# Fitting a nanobody to a bacterial tail protein

A phenylalanine on a short strand is the landmark of this site, with a proline nearby and a run of acidic side chains alongside. It belongs to a tail protein from Pseudomonadota, possibly just one domain of it, and the binder is a 123-residue nanobody. Every structure and every statement about binding here comes from computation, not experiment.

Target sequence: MNNDTQNSAIIELDEPIKRGDNFITSLTVRKPKAGALRGISLIELANLNVSALQIVLPRITEPTLTAHDIANMDPADLLAVGAEVAGFLASKADRLSVSPAK

Starting nanobody: QVQLVETGGGLVQAGGSLRLSCAASGSTSNILINGWFRQAPGKEREFVATISARKGRAYYADSVKGRFTISRDNGKNMVYLQMHSLKPEDTAIYYCAALVRGPLSYQYGRRYWGQGTQVTVSS

Here is the predicted structure of the unmutated complex.
């Protein structure tokens, strides 16, 4: 099976999320496929709408975040994760323009 | 890396109080969470309390809530566990813990432990 994980980002958390006796210190956020976007306005998601993020993030985070985790997430961490999600909605050409050239 | 040294353990009568201290050294600016765990003879090590380094967010085990307080002195790299209303069931070795960020391939923190300090509560 082909792996297209090249469309994912790792975000280091400023405020680790408690999970039992351990803590999540970083998240992998995957580019949402069409199924992960059902019931979500792409415009609201691109604008970092918190309600949209609460719906989509459980579908695309590793470790999987719950709605409770997101509701209690440090705002700066939520913004950082939201920015990556919004970046995945950007065109392929926009992503390529950040590469340093010879 | 991080080294942790606990002090303040000892023998105390039920209903008494103790304050445990944990001095951190090494790469202390990398610590995200400080905590206390305990292990009674024949039992698994159990969570007691944690505190986040950045915002001071604290969590407590239900068995100690209202009796124990975790605190942090940012300027001295010290973490404290103030224990009140001690019971014989609080008898255990108490371990200071620190959590730092793990490698990029692992989303959970890396934990360091102190050597432990004995707390004995007599009836």
């Amino acid at each position: 099976m082909n792996n297209d994980t090249q469309n994912s980002a790792i975000i280091e958390l400023d405020e680790p999320i408690k999970r039992g006796d351990n803590f999540i210190t970083s998240l992998t956020v995957r580019k949402p496929k069409a199924g992960a976007l059902r019931g979500i306005s792409l415009i609201e998601l691109a604008n970092l709408n918190v309600s949209a993020l609460q719906i989509v993030l459980p579908r695309i985070t590793e470790p999987t975040l719950t709605a409770h985790d997101i509701a209690n997430m440090d705002p700066a961490d939520l913004l950082a994760v939201g920015a990556e999600v919004a970046g995945f909605l950007a065109s392929k050409a926009d992503r390529l323009s950040v590469s340093p050239a010879k | 890396q991080v080294q942790l040294v606990e002090t303040g353990g000892g023998l105390v009568q039920a209903g008494g109080s103790l304050r445990l201290s944990c001095a951190a050294s090494g790469s202390t600016s990398n610590i995200l969470i400080n905590g206390w765990f305990r292990q009674a003879p024949g039992k698994e090590r159990e969570f007691v309390a944690t505190i986040s380094a950045r915002k001071g967010r604290a969590y407590y085990a239900d068995s100690v809530k209202g009796r124990f307080t975790i605190s942090r002195d940012n300027g001295k790299n010290m973490v404290y566990l103030q224990m009140h209303s001690l019971k014989p069931e609080d008898t255990a070795i108490y371990y200071c813990a620190a959590l730092v960020r793990g490698p990029l391939s692992y989303q959970y923190g890396r934990r360091y432990w102190g050597q432990g300090t004995q707390v004995t509560v007599s009836s």

Residues are numbered sequentially along each chain, without an antibody numbering scheme. At the start, the nanobody's CDR1 lies against the target's Pro16, CDR2 faces its Asp14, Glu15 and Asp74, and CDR3 pairs with its backbone around Phe23 to Ser26. Each variant is built on the running best and compared with it.

## 1. Ser52 to Arg, Arg101 to Lys

Replacing Ser52 with Arg in CDR2 and Arg101 with Lys in CDR3 is expected to reduce affinity sharply. Ser52 hydrogen-bonds to the target's Glu15, while Arg101 forms a salt bridge with the target's Glu12 and bonds to the backbone of Leu13 and Thr25. The variant has no reliable modelled pose. Arginine may be too large at 52, or lysine unable to reproduce the network at 101. The starting design stays.

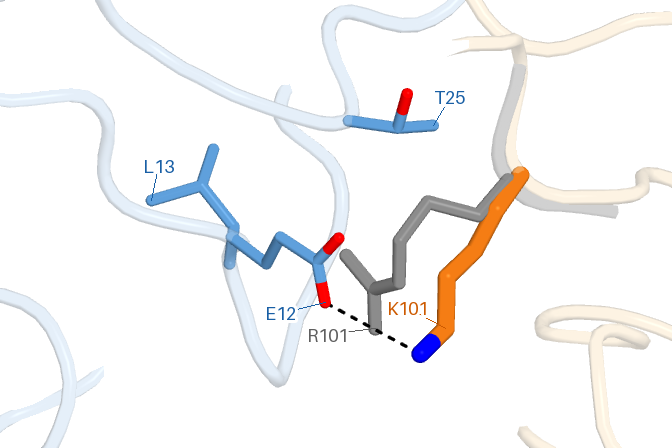
Arg101 to Lys near the target's Glu12, Leu13 and Thr25, with the old side chain gray, the new one orange and target residues blue. Dashes in these pictures mark polar contacts in a single prediction; the discussion ignores those that don't recur across predictions.

## 2. Ile33 to Val, Lys55 to Arg

Ile33 to Val in CDR1, together with Lys55 to Arg in CDR2, is expected to enhance affinity. Valine rests on the target's Pro16 and Phe23 as isoleucine does, and arginine keeps the salt bridge to the target's Asp74. The nanobody's Tyr59 actually loses touch with Phe23, so the contacts do not explain the gain. Both replacements enter the running best.

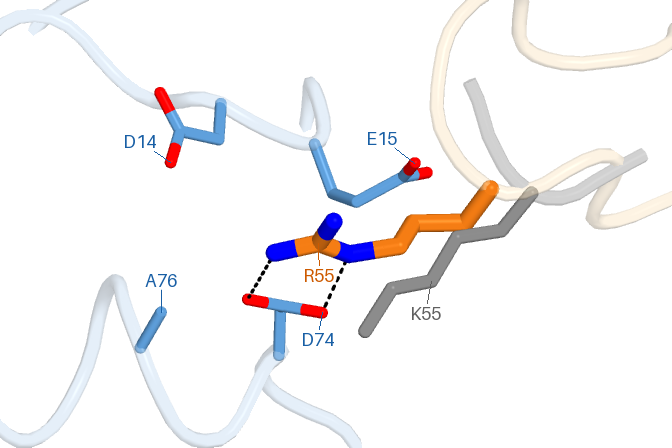
Lys55 to Arg beside the target's Asp14, Glu15, Asp74 and Ala76.

## 3. Tyr108 to Ala, Arg111 to Trp

With Tyr108 to Ala and Arg111 to Trp, both in CDR3, affinity is expected to stay about level. Tyrosine spreads across the target's Arg19, Asn22, Phe23, Ile24 and Pro63, and alanine gives all of that up. Trp111 trades a bond to the target's Asp21 backbone for one to Asn22 and leans on Phe23, which may compensate. The running best is unchanged.

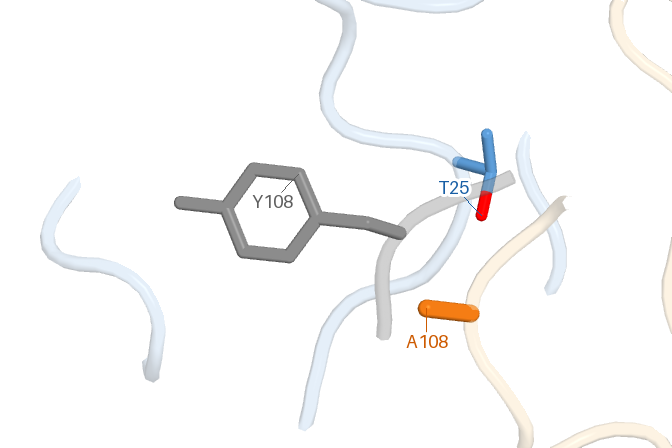
Tyr108 to Ala near the target's Thr25, with the old binder laid onto the new pose.

## 4. Tyr106 to Pro, Tyr108 to Phe

A large drop in affinity is expected from Tyr106 to Pro and Tyr108 to Phe in CDR3. Tyr106 only grazes the target's Ser26, and Phe108 keeps the aromatic ring, yet no dependable pose emerges. Proline may distort the backbone just where the nanobody's Gln107 pairs with the target, though it is not tested alone. Neither replacement is kept.

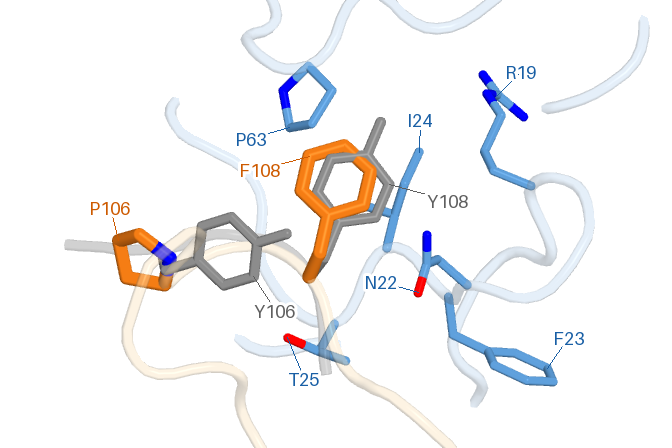
Tyr108 to Phe and Tyr106 to Pro, with the target's Arg19, Asn22 to Thr25 and Pro63.

## 5. Arg55 to Ile, Tyr108 to Lys

Arg55 to Ile in CDR2 and Tyr108 to Lys in CDR3 are expected to reduce affinity greatly. Isoleucine still touches the target's Glu15 but offers Asp74 no polar partner. Lysine abandons the tyrosine's patch, perhaps repelled by the target's Arg19, and the nanobody's Gln107 loses part of its backbone pairing. The running best stands.

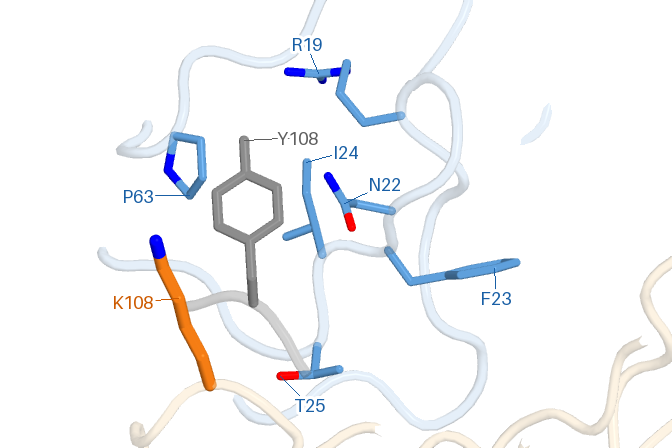
Tyr108 to Lys among the target's Arg19, Asn22 to Thr25 and Pro63.

## 6. Ser52 to Thr, Ser105 to Pro

Changing Ser52 to Thr in CDR2 and Ser105 to Pro in CDR3 is expected to enhance affinity. Threonine preserves the hydrogen bond to the target's Glu15 and adds packing against it, plausibly through its extra methyl group. Position 105 has no lasting target contact either way, so proline may act by stiffening the loop. Elsewhere, the nanobody's Tyr59 regains the target's Phe23. Both replacements carry forward.

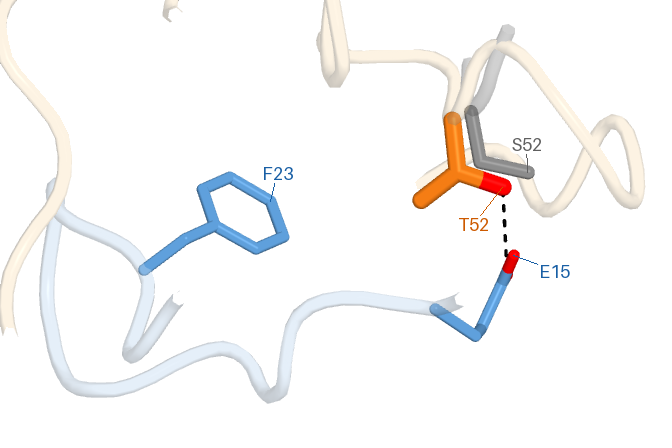
Ser52 to Thr next to the target's Glu15 and Phe23.

## 7. Arg54 to Lys, Arg111 to Tyr

Affinity is expected to rise with Arg54 to Lys in CDR2 and Arg111 to Tyr in CDR3. Lysine keeps arginine's salt bridge to the target's Asp14 and also reaches Asp74. Tyrosine retains the bond to the target's Asp21 backbone while settling against Asn22, to which the nanobody's Gly109 now bonds too. Either replacement could be responsible, and this becomes the running best.

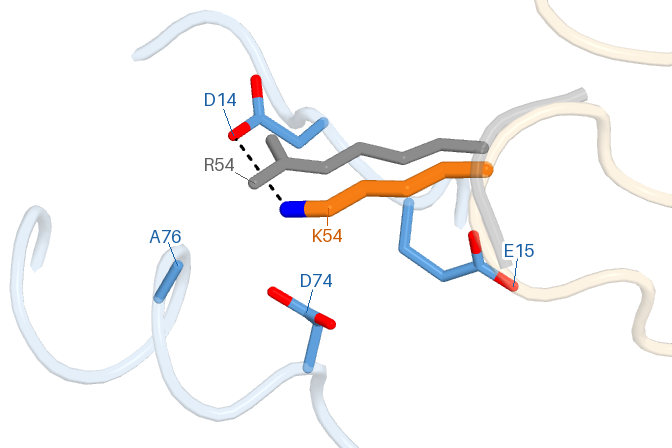
Arg54 to Lys with the target's Asp14, Glu15, Asp74 and Ala76.

## 8. Thr50 to Asn, Tyr108 to Ile

Thr50 to Asn in CDR2, paired with Tyr108 to Ile in CDR3, is expected to reduce affinity. Asparagine stays on the target's Phe23 and gains a hydrogen bond to Lys18, but isoleucine falls short of the target's Arg19 and Pro63. The nanobody's Gln107 also loses its backbone bond to the target's Ser26. These losses seem to outweigh the new bond, and the variant is dropped.

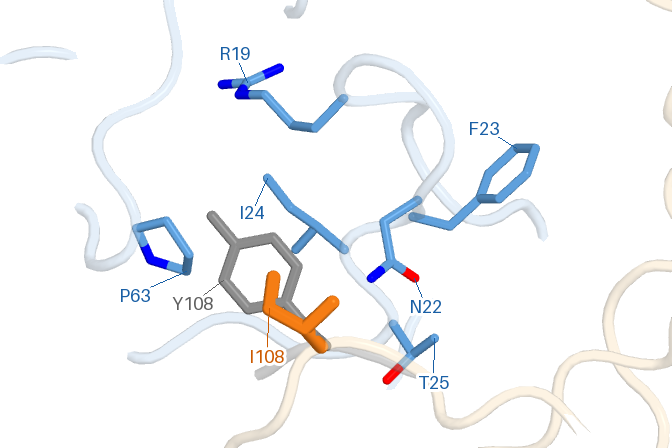
Tyr108 to Ile alongside the target's Arg19, Asn22 to Thr25 and Pro63.

## 9. Val33 to Ile, Arg101 to Pro

Lower affinity is expected for Val33 to Ile in CDR1 with Arg101 to Pro in CDR3. Isoleucine covers the same target residues as valine, Pro16 and Phe23. Proline has neither charge nor a hydrogen-bond donor, so the salt bridge to the target's Glu12 and the bonds to Leu13 and Thr25 vanish. That is the likelier cause, although the variant also undoes an earlier replacement. The running best holds.

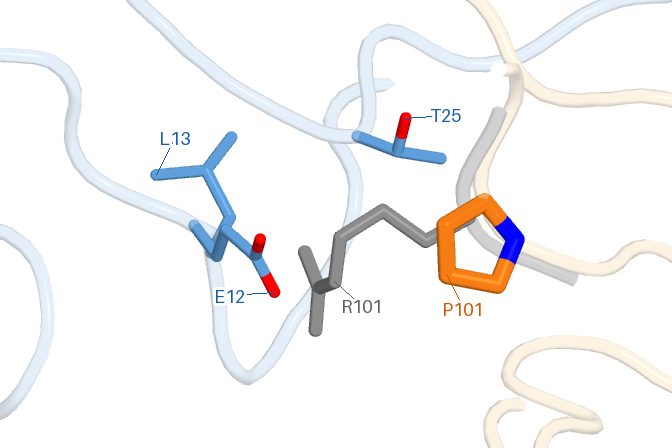
Arg101 to Pro by the target's Glu12, Leu13 and Thr25.

## 10. Leu32 to Tyr, Tyr59 to Phe

Leu32 to Tyr in CDR1 and Tyr59 to Phe in CDR2 are expected to reduce affinity. Phe59 keeps its hold on the target's Lys18 and Phe23. Tyr32 stays on the target's Pro16 and Thr25 and bonds to the Leu13 backbone, but the nanobody's Arg101 loses its own bond there and Val33 slips off Pro16. The ring may be crowding its neighbors. Neither replacement is adopted.

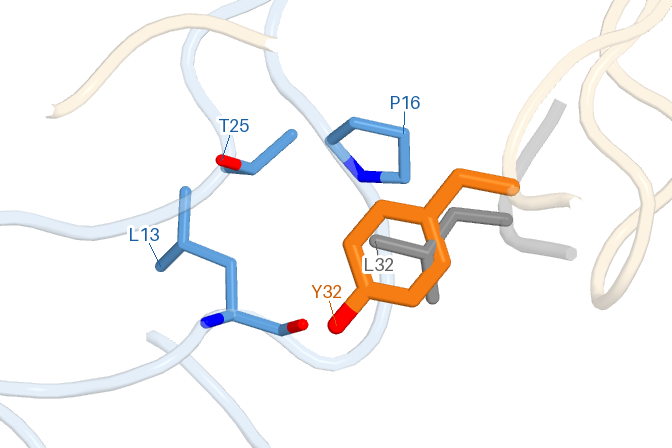
Leu32 to Tyr near the target's Leu13, Pro16 and Thr25.

## 11. Leu32 to Arg, Arg55 to Asn

Little change in affinity is expected from Leu32 to Arg in CDR1 and Arg55 to Asn in CDR2. Arg32 keeps the target's Pro16 but lets go of Thr25, as does a hydrogen bond from the nanobody's Arg101. Asn55 exchanges a salt bridge for hydrogen bonds to the target's Glu15 and Asp74, suggesting that a neutral amide can serve here. The running best stays.

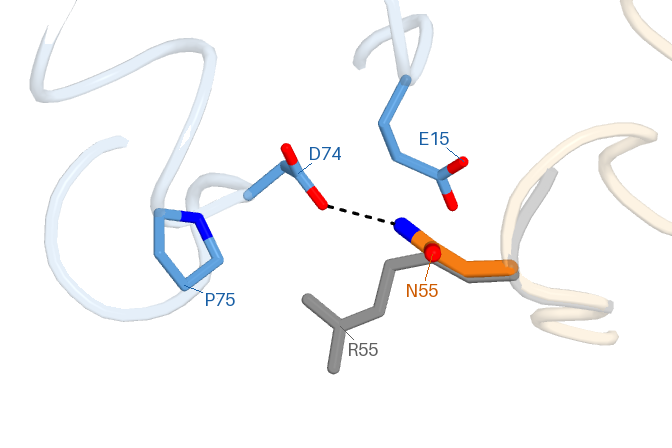
Arg55 to Asn with the target's Glu15, Asp74 and Pro75.

## 12. Arg57 to Gln, Gly109 to Lys

Making Arg57 Gln in CDR2 and Gly109 Lys in CDR3 is expected to reduce affinity steeply. Glutamine loses the bond to the target's Asn72 backbone. Glycine bonds through its own backbone to the target's Asn22 and Phe23, whereas lysine makes no stable contact, perhaps because this close approach leaves no room for a side chain. The variant is set aside.

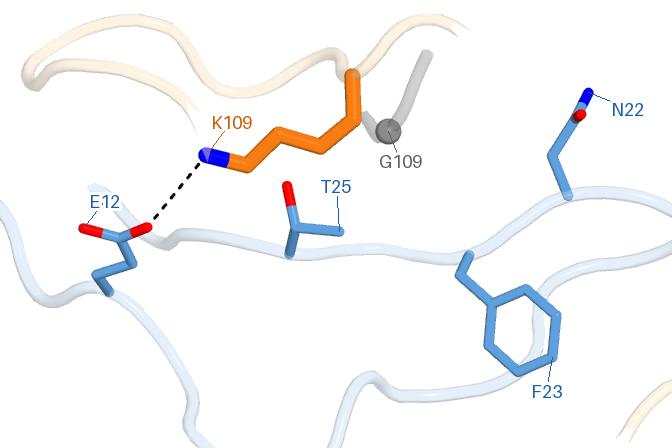
Gly109 to Lys near the target's Glu12, Asn22, Phe23 and Thr25.

## 13. Leu99 to Val, Gly109 to Arg

In CDR3, Leu99 to Val and Gly109 to Arg are expected to reduce affinity by a wide margin. The shorter valine no longer reaches the target's Phe23. Arg109 finds a salt bridge with the target's Glu12 but forfeits glycine's backbone bonds, and the nanobody's Arg101 loses its bonds to the target backbone. The new charge pair apparently cannot repay this, and the running best remains.

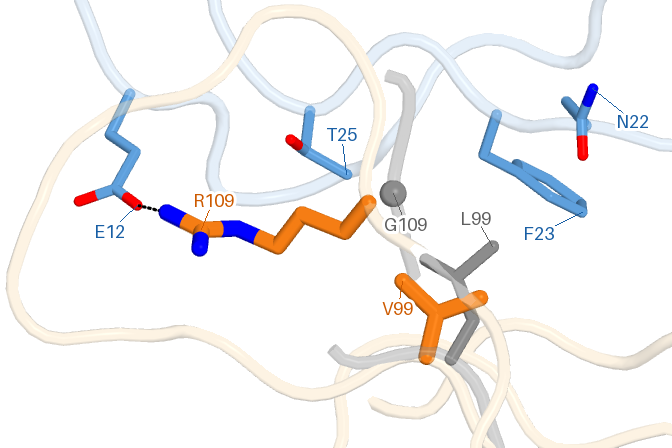
Gly109 to Arg and Leu99 to Val, with the target's Glu12, Asn22, Phe23 and Thr25.

## 14. Arg55 to Asn, Gln107 to Asn

Arg55 to Asn in CDR2, combined with Gln107 to Asn in CDR3, is expected to enhance affinity. Asn55 again swaps the salt bridge for hydrogen bonds to the target's Glu15 and Asp74. Asn107 gives up touching the target's Glu62 but keeps the backbone pairing with Thr25 and Ser26, and its shorter side chain bonds to Ser26 and Thr28. That fit is a plausible source of the gain, though neither replacement is isolated. Both join the running best.

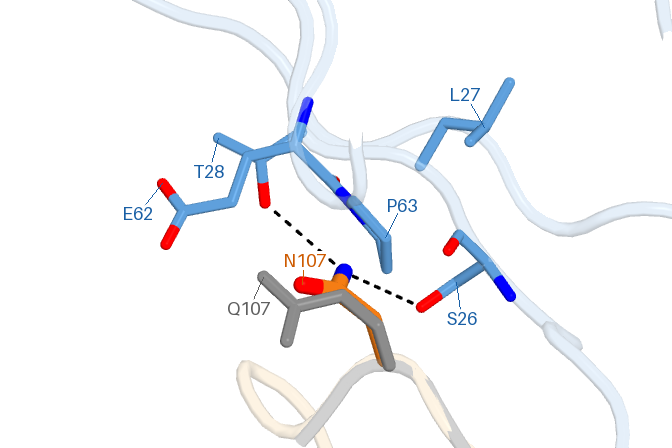
Gln107 to Asn beside the target's Ser26, Leu27, Thr28, Glu62 and Pro63.

## 15. Lys54 to Asn, Asn55 to Asp

Affinity is expected to fall heavily with Lys54 to Asn and Asn55 to Asp in CDR2. The original pair engages the target's Asp14, Glu15 and Asp74, and the variant yields no trustworthy pose. Removing a positive charge and adding a negative one beside these carboxylates probably turns attraction into repulsion. Neither replacement is retained.

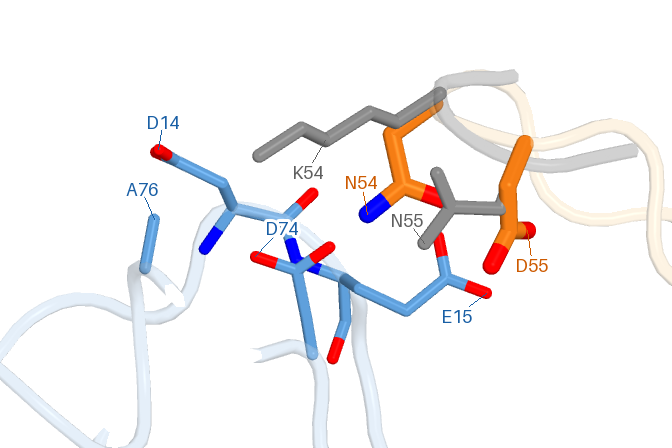
Asn55 to Asp and Lys54 to Asn by the target's Asp14, Glu15, Asp74 and Ala76, with the variant laid onto the earlier design's pose.

## 16. Thr52 to Leu, Gly109 to Ser

Thr52 to Leu in CDR2 and Gly109 to Ser in CDR3 are expected to reduce affinity drastically. No convincing pose is found, so the causes are inferred. Leucine cannot supply threonine's hydrogen bond to the target's Glu15, and even serine may be too large where glycine meets the target's Phe23. The running best is left as it is.

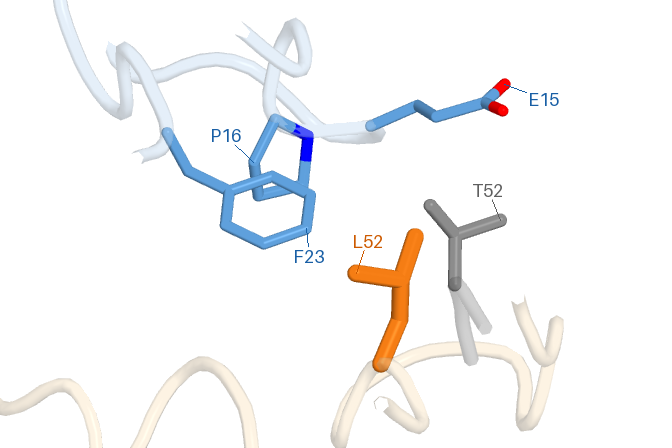
Thr52 to Leu near the target's Glu15, Pro16 and Phe23.

## The overall best

Variant 14 is the overall best, with a confidently modelled interface and much higher predicted affinity than the start. It carries Val33, Thr52, Lys54, Asn55, Pro105, Asn107 and Tyr111.

Final nanobody: QVQLVETGGGLVQAGGSLRLSCAASGSTSNILVNGWFRQAPGKEREFVATITAKNGRAYYADSVKGRFTISRDNGKNMVYLQMHSLKPEDTAIYYCAALVRGPLPYNYGRYYWGQGTQVTVSS

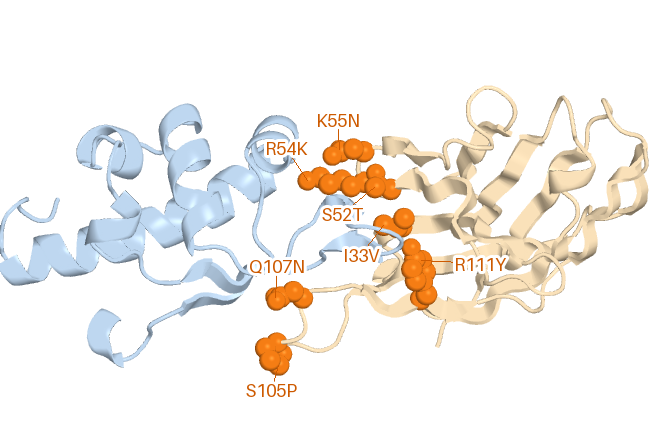
The final complex, with the target pale blue, the nanobody pale orange and side chains that differ from the start as orange spheres.

## What this target wants

Because replacements come in pairs, these preferences are inferences. The predictions favor a CDR3 that pairs with the target's backbone from Phe23 to Ser26, with glycine at nanobody position 109 and a short amide at 107. Arg101 ties in the target's Glu12 and nearby backbone. Tyrosines suit 108 and 111, although alanine at 108 is tolerated alongside Trp111.

Around the target's Pro16 and Phe23, the predictions favor the nanobody's Leu32, Val33, Thr50, Tyr59 and Leu99 as a packing surface. Facing the target's Asp14, Glu15 and Asp74, they favor a small hydroxyl side chain at 52, a positive charge at 54, a hydrogen-bond donor at 55 and arginine at 57.

The predictions argue against bulk at 52, an acid at 55, proline at 101 or 106, any tested side chain at 109, and new contacts that come at the cost of the backbone pairing.